The binder, a nanobody, covers a patch of strands and loops on lactoylglutathione lyase from Actinomycetes, where charged and polar side chains lie among prolines and aromatic rings. All structures and binding outcomes here are computed predictions, and none comes from an assay.

The target sequence: MTALRIAHANIRTRDLKASVAFYRELGLEISGCLRLGEDATLVYLAAPGAPDLTIELAAHHHAPADFDRSPGSGHLALAVGDLDALVARLAKAGVQPESPPYHPGDRPDLRVCFVQDPSGVRVELIEGSFPTPKDELPAGLSGA

The starting binder: EVQLVESGGGLVQAGGSLRLSCVASGITLSGRSLAWYRQPPGNERDWVATINYYQKIYADSVKGRFTVSRDNAKNTLYLQMNSLEPEDTATYYCWDVANQIWGQGTLVTVSS

Here is the predicted structure of the unmutated complex.
């Protein structure tokens, strides 16, 4: 059973290449990628030596004009061991998740659930250790 | 005071369609996670769909038939229900995740 840890901070980027370049100047490197069908591409950035604590840059394709990418629109993610047990404990404490656990992008290896903290901050609960996904990077980011 | 008011329910024949609305007052729906639940007669409330801005998640029983959407300018959450079945008969509620607030419900009856 994997202990609870912080997995990533999610940022809804307006310009994926520009964001990657910015975080590279801060010393982060691309550590992975997750494609959620045709709807989103998620690029992970980590400091050397800390590959499991990432910034997740989310590019939402075909999003409607009012899709919110303002500061604060992202979320925090925690890796958790027993998602169903945690959801049950939260329900007893009066905290209802946004939905029952589900598979983003219908990926069977990824099972998550979102809650909100008392300030409205979205928190993603990811079942399992959540090794950084290794889907194919978008064109133009390989080898950078 | 935060209020959520559902409307658009009614009697419809199997195979038909309805669109439910949930109008919010006292809060702005933009940027919030919002959900639809339903309570069949004599049963517990069941989750139907959740929208957080662009992300839309559906119960297996309604996937492909129901669509959740939001109009931020009208501060309104929608549930488009197509290919309705008698098993969809229920009181439908909208729910604001952050404030843990329910609407009063709107009854949908699907006749065979």
């Amino acid at each position: 059973m994997t202990a609870l840890r912080i997995a990533h901070a999610n940022i809804r980027t307006r310009d994926l290449k520009a964001s990657v370049a910015f975080y590279r100047e801060l010393g982060l490197e691309i550590s992975g990628c997750l494609r959620l069908g045709e709807d989103a591409t998620l690029v992970y950035l980590a400091a050397p030596g800390a590959p499991d604590l990432t910034i997740e840059l989310a590019a939402h394709h075909h999003a409607p004009a009012d899709f919110d990418r303002s500061p604060g629109s992202g979320h925090l993610a925690l890796a958790v061991g027993d998602l169903d047990a945690l959801v049950a404990r939260l329900a007893k404490a009066g905290v209802q998740p946004e939905s029952p656990p589900y598979h983003p992008g219908d990926r069977p290896d990824l099972r998550v659930c979102f809650v909100q903290d008392p300030s409205g901050v979205r928190v993603e609960l990811i079942e399992g250790s959540f090794p950084t996904p290794k889907d194919e990077l978008p064109a133009g980011l390989s080898g950078a | 005071e935060v209020q959520l008011v559902e409307s658009g329910g009614g009697l419809v024949q199997a195979g038909g369609s309805l669109r439910l609305s949930c109008v919010a007052s006292g809060i702005t729906l933009s940027g919030r996670s919002l959900a639809w639940y339903r309570q069949p007669p004599g049963n517990e409330r069941d989750w139907v769909a959740t929208i957080n801005y662009y992300q839309k998640i559906y119960a297996d029983s309604v996937k492909g038939r129901f669509t959740v959407s939001r109009d931020n300018a009208k501060n309104t959450l929608y549930l488009q229900m197509n290919s309705l079945e008698p098993e969809d008969t229920a009181t439908y509620y909208c729910w604001d995740v952050a404030n843990q607030i329910w609407g009063q419900g709107t009854l949908v009856t699907v006749s065979s």

Residues are numbered sequentially along each chain, without an antibody numbering scheme. At the start, binder S33, T50 and V97 gather around target E98, while binder Y53 and Y54 rest against target F67. Each trial edits the parent, the best design so far, and is judged against it.

Trial 1 changes Q to K at position 55, in CDR2, where the glutamine has no lasting contact with the target. The variant ranks lower and is set aside. It has no reliable placement on the target, so contacts cannot explain the result, though an added positive charge may be unwelcome here.

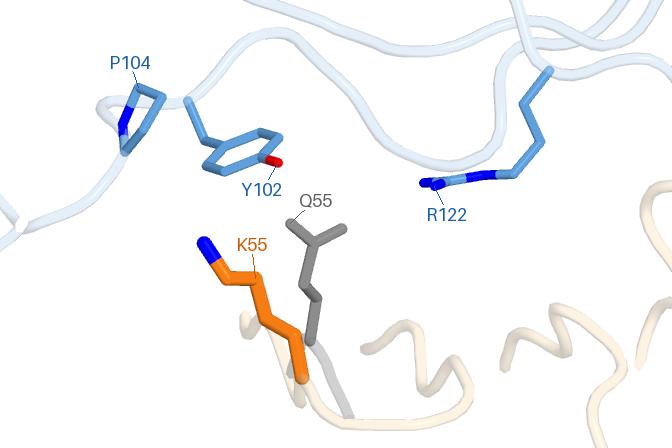
Q to K at position 55 near target Y102, P104 and R122, with the old side chain gray, the new one orange and target residues blue. Only one of the repeated predictions is pictured each time, with dashes for its possible hydrogen bonds; the discussion ignores those that don't recur across predictions.

Trial 2 makes three CDR2 edits: T to V at position 50, N to R at position 52 and Y to F at position 54. The threonine hydrogen-bonds to the backbone of target E98, the asparagine grazes target E98 and R122, and the tyrosine lies against target P64 and F67. Together the edits are predicted to diminish binding, and the pose is uncertain. Removing two hydroxyls and adding a bulky cation could each contribute.

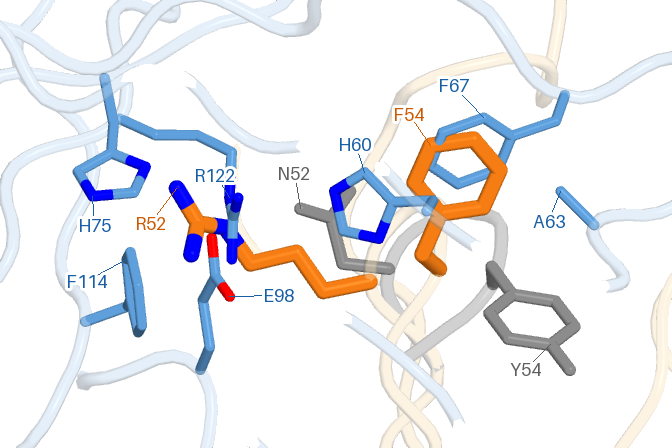
Y to F at position 54 and N to R at position 52, overlaid on the parent's pose near target F67, E98 and R122.

In trial 3, the edit is S to Y at position 33, a CDR1 serine that hydrogen-bonds to target E98. This design ranks below the parent. No dependable pose emerges, but a large ring plausibly crowds a spot where a small hydroxyl fits.

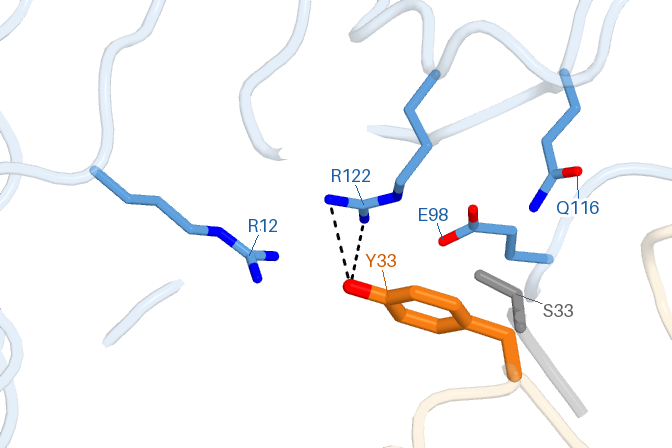
S to Y at position 33, with target R12, E98, Q116 and R122.

Trial 4 changes Y to D at position 53, replacing a CDR2 ring that leans on target F67. The edit is predicted to boost binding, and the variant becomes the parent. The aspartate still touches F67, forms salt bridges with target R12 and R122, and hydrogen-bonds through its backbone to target H60. The likely gain is charge complementarity, since one carboxylate now serves two arginines. In this pose the neighboring binder Y54 also sits differently, reaching the target's strands.

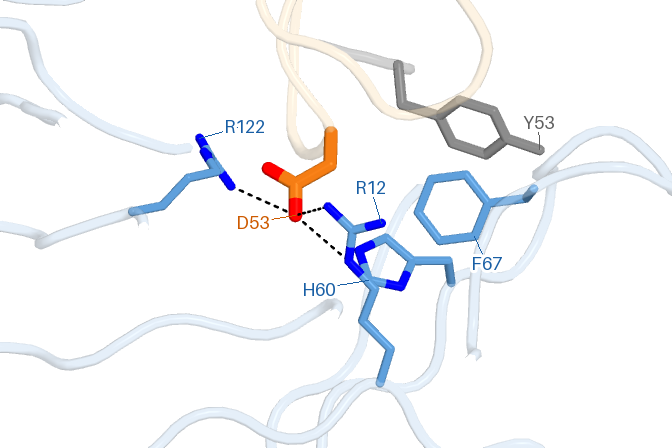
Y to D at position 53, with the binders superimposed beside target R12, H60, F67 and R122.

Trial 5 tries D to H at position 53, exchanging the aspartate that pairs with target R12 and R122. It ranks far lower, with no trustworthy pose. Histidine is mostly neutral and presumably cannot replace those salt bridges.

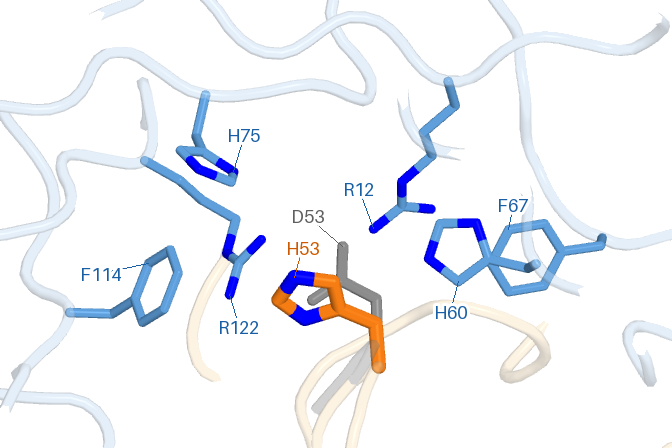
D to H at position 53, among target R12, H60, F67 and R122.

Trial 6 changes I to M at position 57, a CDR2 residue resting on target Y102. Predicted binding diminishes sharply. The variant cannot be placed with confidence, so the reason is a guess: flexible methionine may support the target's ring less well than branched isoleucine.

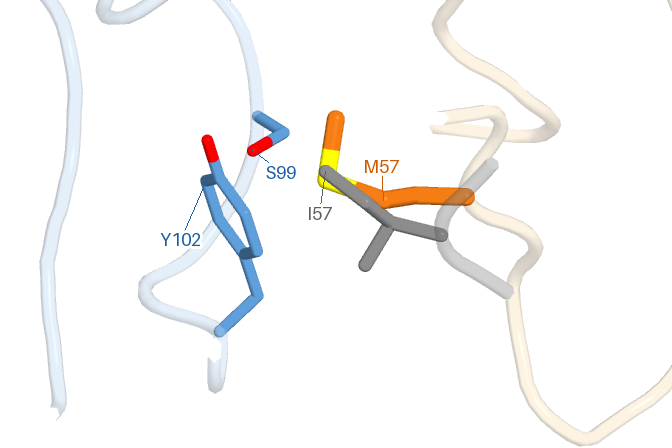
I to M at position 57, beside target S99 and Y102.

Trial 7 combines S to R at position 30, S to L at position 33 and Y to E at position 54. In CDR1, S30 touches target D66, and S33 hydrogen-bonds to target E98 and R122. Binder Y54 hydrogen-bonds to target N10 and nestles among L36, H60, H75 and F114. The combination ranks far lower and yields no clear pose. Losing the serine's hydrogen bonds or putting a charge in the ring's place could be costly, but the effects cannot be separated.

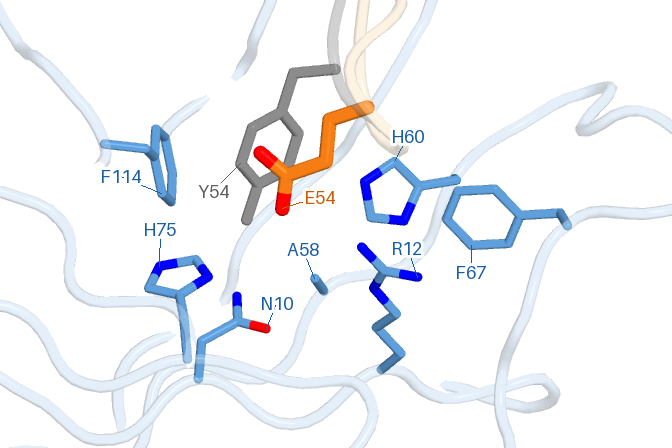
Y to E at position 54, with target N10, H60, H75 and F114.

Trial 8 combines S to F at position 30, I to R at position 51 and A to R at position 98, one in each CDR. The serine touches target D66, the isoleucine has no consistent partner, and the alanine just brushes target Q116. These edits are predicted to boost binding greatly, and all three pass into the new parent. Binder F30 lies against target A63, P64 and F67, binder R51 forms a salt bridge with target D39, and binder R98 meets target Q116. Binder T28 also gains a hydrogen bond to target D66, while binder D53 gives up some packing but keeps its salt bridges. Added nonpolar contact and a new charge pair probably both help, though this trial cannot divide the credit.

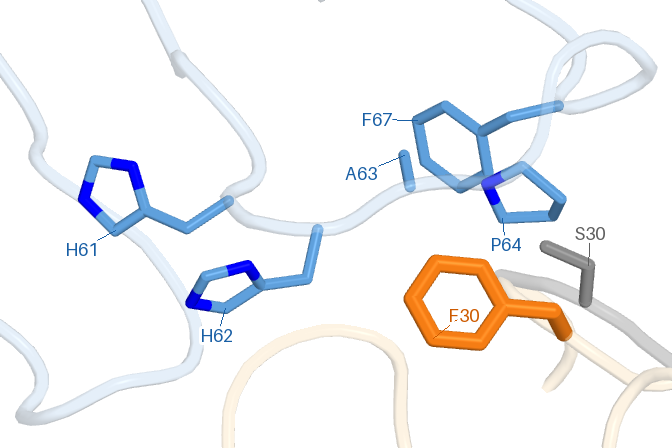
S to F at position 30, with the binders superimposed near target H62, A63, P64 and F67.

Trial 9 changes S to N at position 33, N to F at position 52 and R to K at position 98. The first two old residues hydrogen-bond to target E98 and Y102, respectively, and the arginine contacts target Q116. The result ranks far lower. Binder N33 keeps the bond to target E98, but F52 only presses against target E98 and Y102, and K98 moves to target G120. The whole binder shifts, pulling its F30 off target A63 and P64, so the cost may extend beyond the edited sites.

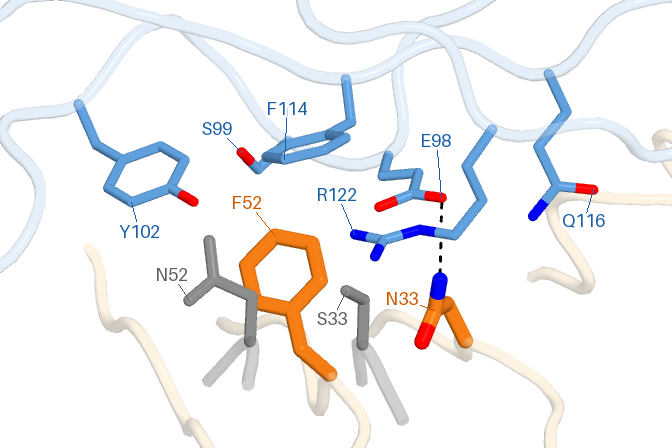
N to F at position 52 and S to N at position 33, near target E98, Y102 and R122.

Trial 10 brings S to I at position 33, R to G at position 51 and Y to L at position 54. The serine bonds to target E98, the arginine pairs with target D39, and the tyrosine bonds to target N10 in a pocket lined by L36, A40, L42, A58, H60 and H75. The set is predicted to diminish binding. In a shifted pose, the isoleucine touches target F67, E98 and R122, the glycine makes almost no contact, and the leucine reaches only target L36. The new packing apparently fails to repay the lost polar bonds and pocket contacts.

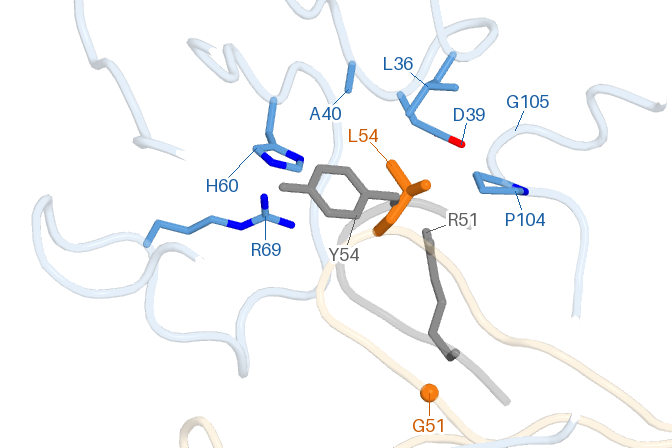
Y to L at position 54 and R to G at position 51, with target L36, D39, A40 and H60.

Trial 11 makes a single edit, Y to D at position 54, to the tyrosine that fills that pocket and bonds to target N10. It ranks far below the parent. The aspartate finds a salt bridge with target R122 and touches F67, but the pocket is vacated and the binder moves. A new charge pair seems a poor trade for a well-seated ring.

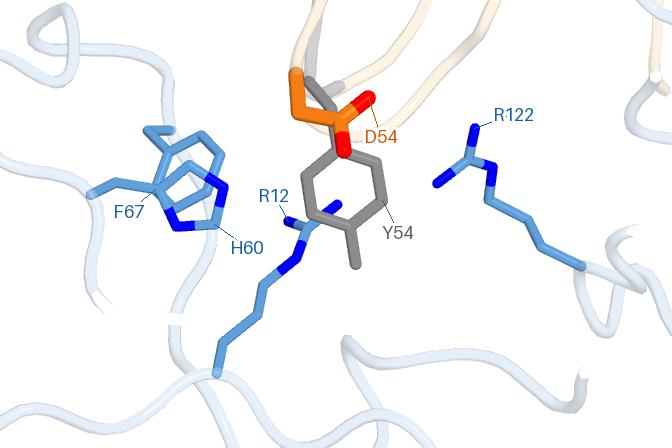
Y to D at position 54, with the binders superimposed by target R12, H60, F67 and R122.

Trial 12 changes R to T at position 51, the partner of target D39. Predicted binding diminishes. Threonine makes no stable contact, and binder Y54 loses its touch on target A58. Because the edit comes alone, it suggests that the arginine's reach and charge contribute in their own right.

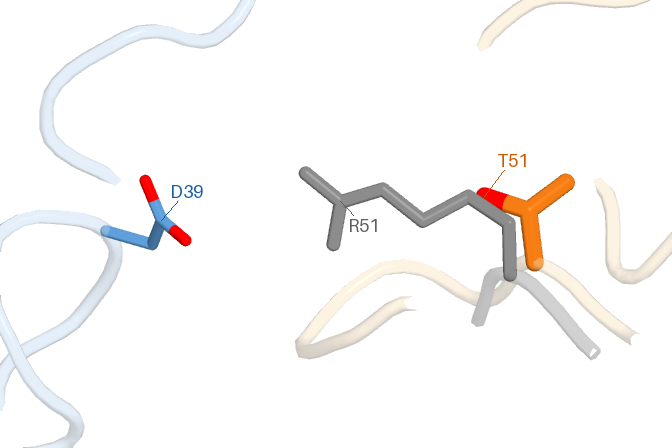
R to T at position 51, beside target D39.

In trial 13, D to G at position 53 replaces the side chain that bridges target R12 and R122 and hydrogen-bonds to H60. The variant ranks much lower. Glycine holds nothing on the target, and as the pose shifts, binder T28 and F30 lose their contacts with target D66, A63 and P64 or trade them for others. The aspartate probably helps orient the whole binder, and glycine may also loosen CDR2.

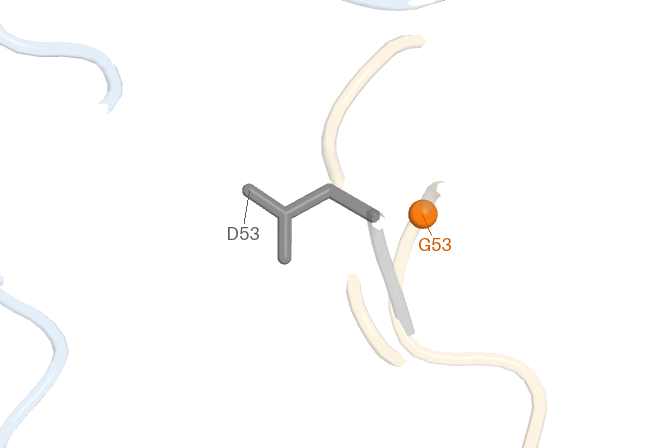
D to G at position 53, with the binders superimposed and no target residue near enough to draw.

Trial 14 changes L to I at position 29, a CDR1 residue with no regular target contact. This variant ranks higher and becomes the parent. The isoleucine has no steady partner either, but binder D53 now packs against target H60, and the backbone of binder V97 hydrogen-bonds to target Q116. Any effect is likely indirect, perhaps through branching near the backbone that adjusts how CDR1 sits.

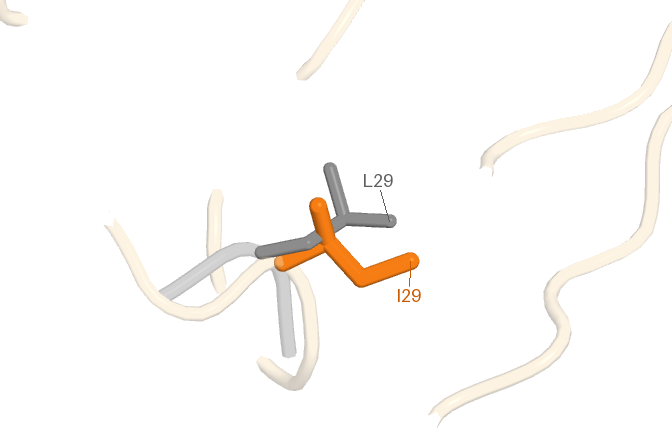
L to I at position 29, with no target residue near enough to draw.

Trial 15 joins N to S at position 52, I to L at position 57 and R to W at position 98. The asparagine hydrogen-bonds to target Y102, the isoleucine rests on target S99 and Y102, and the arginine lies along target Q116. The edits are predicted to diminish binding greatly. Serine only skims target E98, leucine keeps target Y102 but loses S99, and tryptophan covers target Q116 and R122. Binder Q55 also loses a hydrogen bond to the backbone of target H103. A looser hold on this target loop may outweigh the tryptophan's added contact.

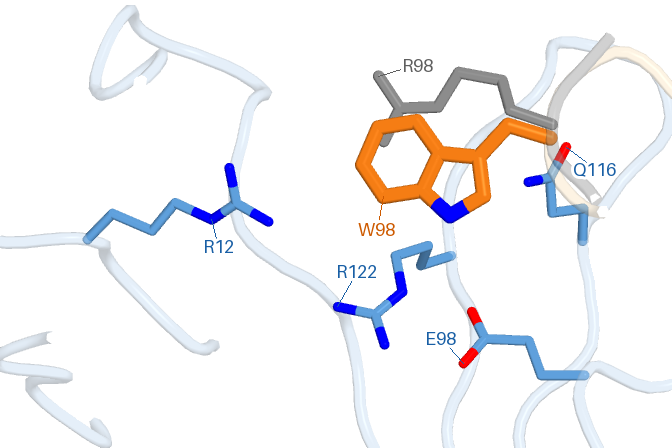
R to W at position 98, with target R12, E98, Q116 and R122.

Trial 16 changes A to S at position 35, N to I at position 52 and I to V at position 57. The CDR1 alanine scarcely reaches target E98, the asparagine bonds to target Y102, and the isoleucine spans target S99 and Y102. The design ranks far lower. Serine gains a hydrogen bond to the backbone of target E98, but the other two new residues merely touch target Y102, and the binder shifts. Losing the asparagine's bond and shortening residue 57 are plausible causes, though neither is tested alone.

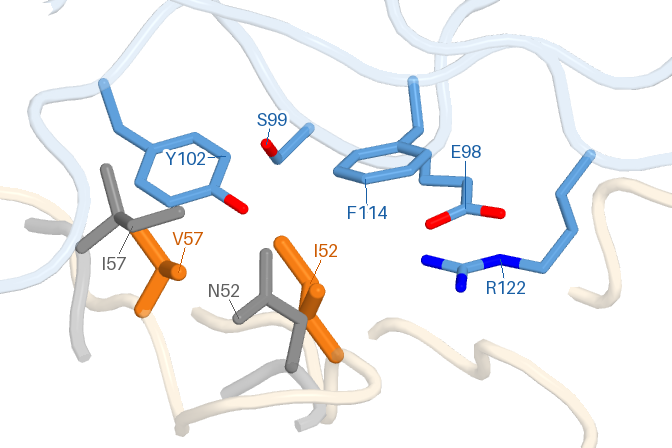
N to I at position 52 and I to V at position 57, near target E98, S99 and Y102.

Trial 17 changes F to H at position 30, whose ring lies against target H62, A63, P64 and F67. This is predicted to diminish binding steeply. Histidine turns instead to target D66 and hydrogen-bonds to its backbone, while the altered pose breaks the bonds from binder T28 and G31 to target D66 and R12. The smaller, more polar ring is probably a poorer match for this largely nonpolar patch.

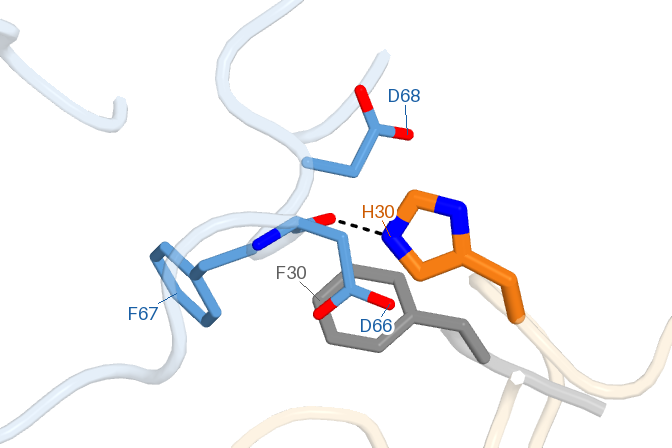
F to H at position 30, with the binders superimposed beside target D66, F67 and D68.

Trial 18 changes I to F at position 57, which contacts target S99 and Y102. The variant ranks lower, so the parent stays. Phenylalanine keeps both partners, but binder W47 loses target S99, binder T50 loses its bond to the backbone of target E98, and binder Y54 loses target A58. The bulkier ring may nudge these other contacts apart.

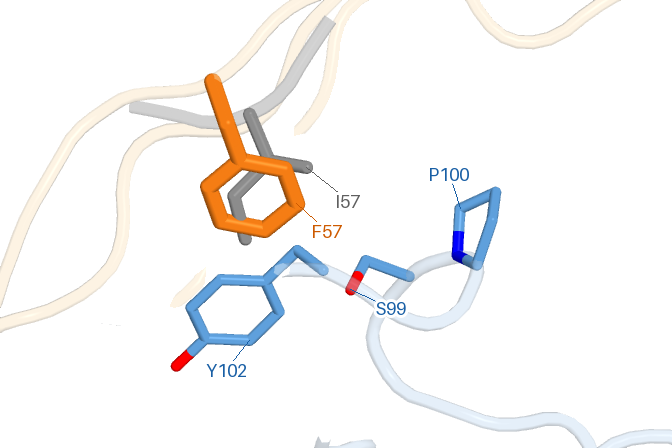
I to F at position 57, with target S99, P100 and Y102.

The best design overall comes from trial 14 and ranks far higher than the start, with a confidently predicted interface. It carries L to I at position 29, S to F at position 30, I to R at position 51, Y to D at position 53 and A to R at position 98.

Its sequence: EVQLVESGGGLVQAGGSLRLSCVASGITIFGRSLAWYRQPPGNERDWVATRNDYQKIYADSVKGRFTVSRDNAKNTLYLQMNSLEPEDTATYYCWDVRNQIWGQGTLVTVSS

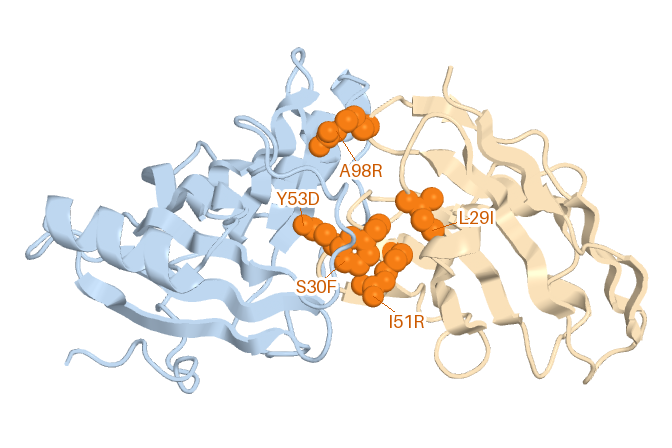
The whole final complex, with the target pale blue, the binder pale orange and side chains that differ from the start as orange spheres.

For this target, the predictions favor a binder anchored through CDR2: an aspartate at position 53 facing target R12 and R122, a tyrosine at 54 in the pocket by target N10, and a long positive side chain at 51 reaching target D39. In CDR1 they favor a nonpolar ring at 30 against target P64 and F67, with isoleucine beside it at 29. Along the target loop from E98 to Y102, the preferred binder residues are a small serine at 33, a hydrogen-bonding asparagine at 52 and isoleucine at 57, while arginine at 98 meets target Q116. The evidence for positions 52 and 98 comes only from combined edits.

The predictions argue against removing the charge at 51 or 53, putting an acid at 54, making the ring at 30 polar, or adding bulk at 33. Even other hydrophobic residues fare poorly at 57. A new hydrogen bond or salt bridge is also disfavored when it comes with a shift that pulls established contacts apart.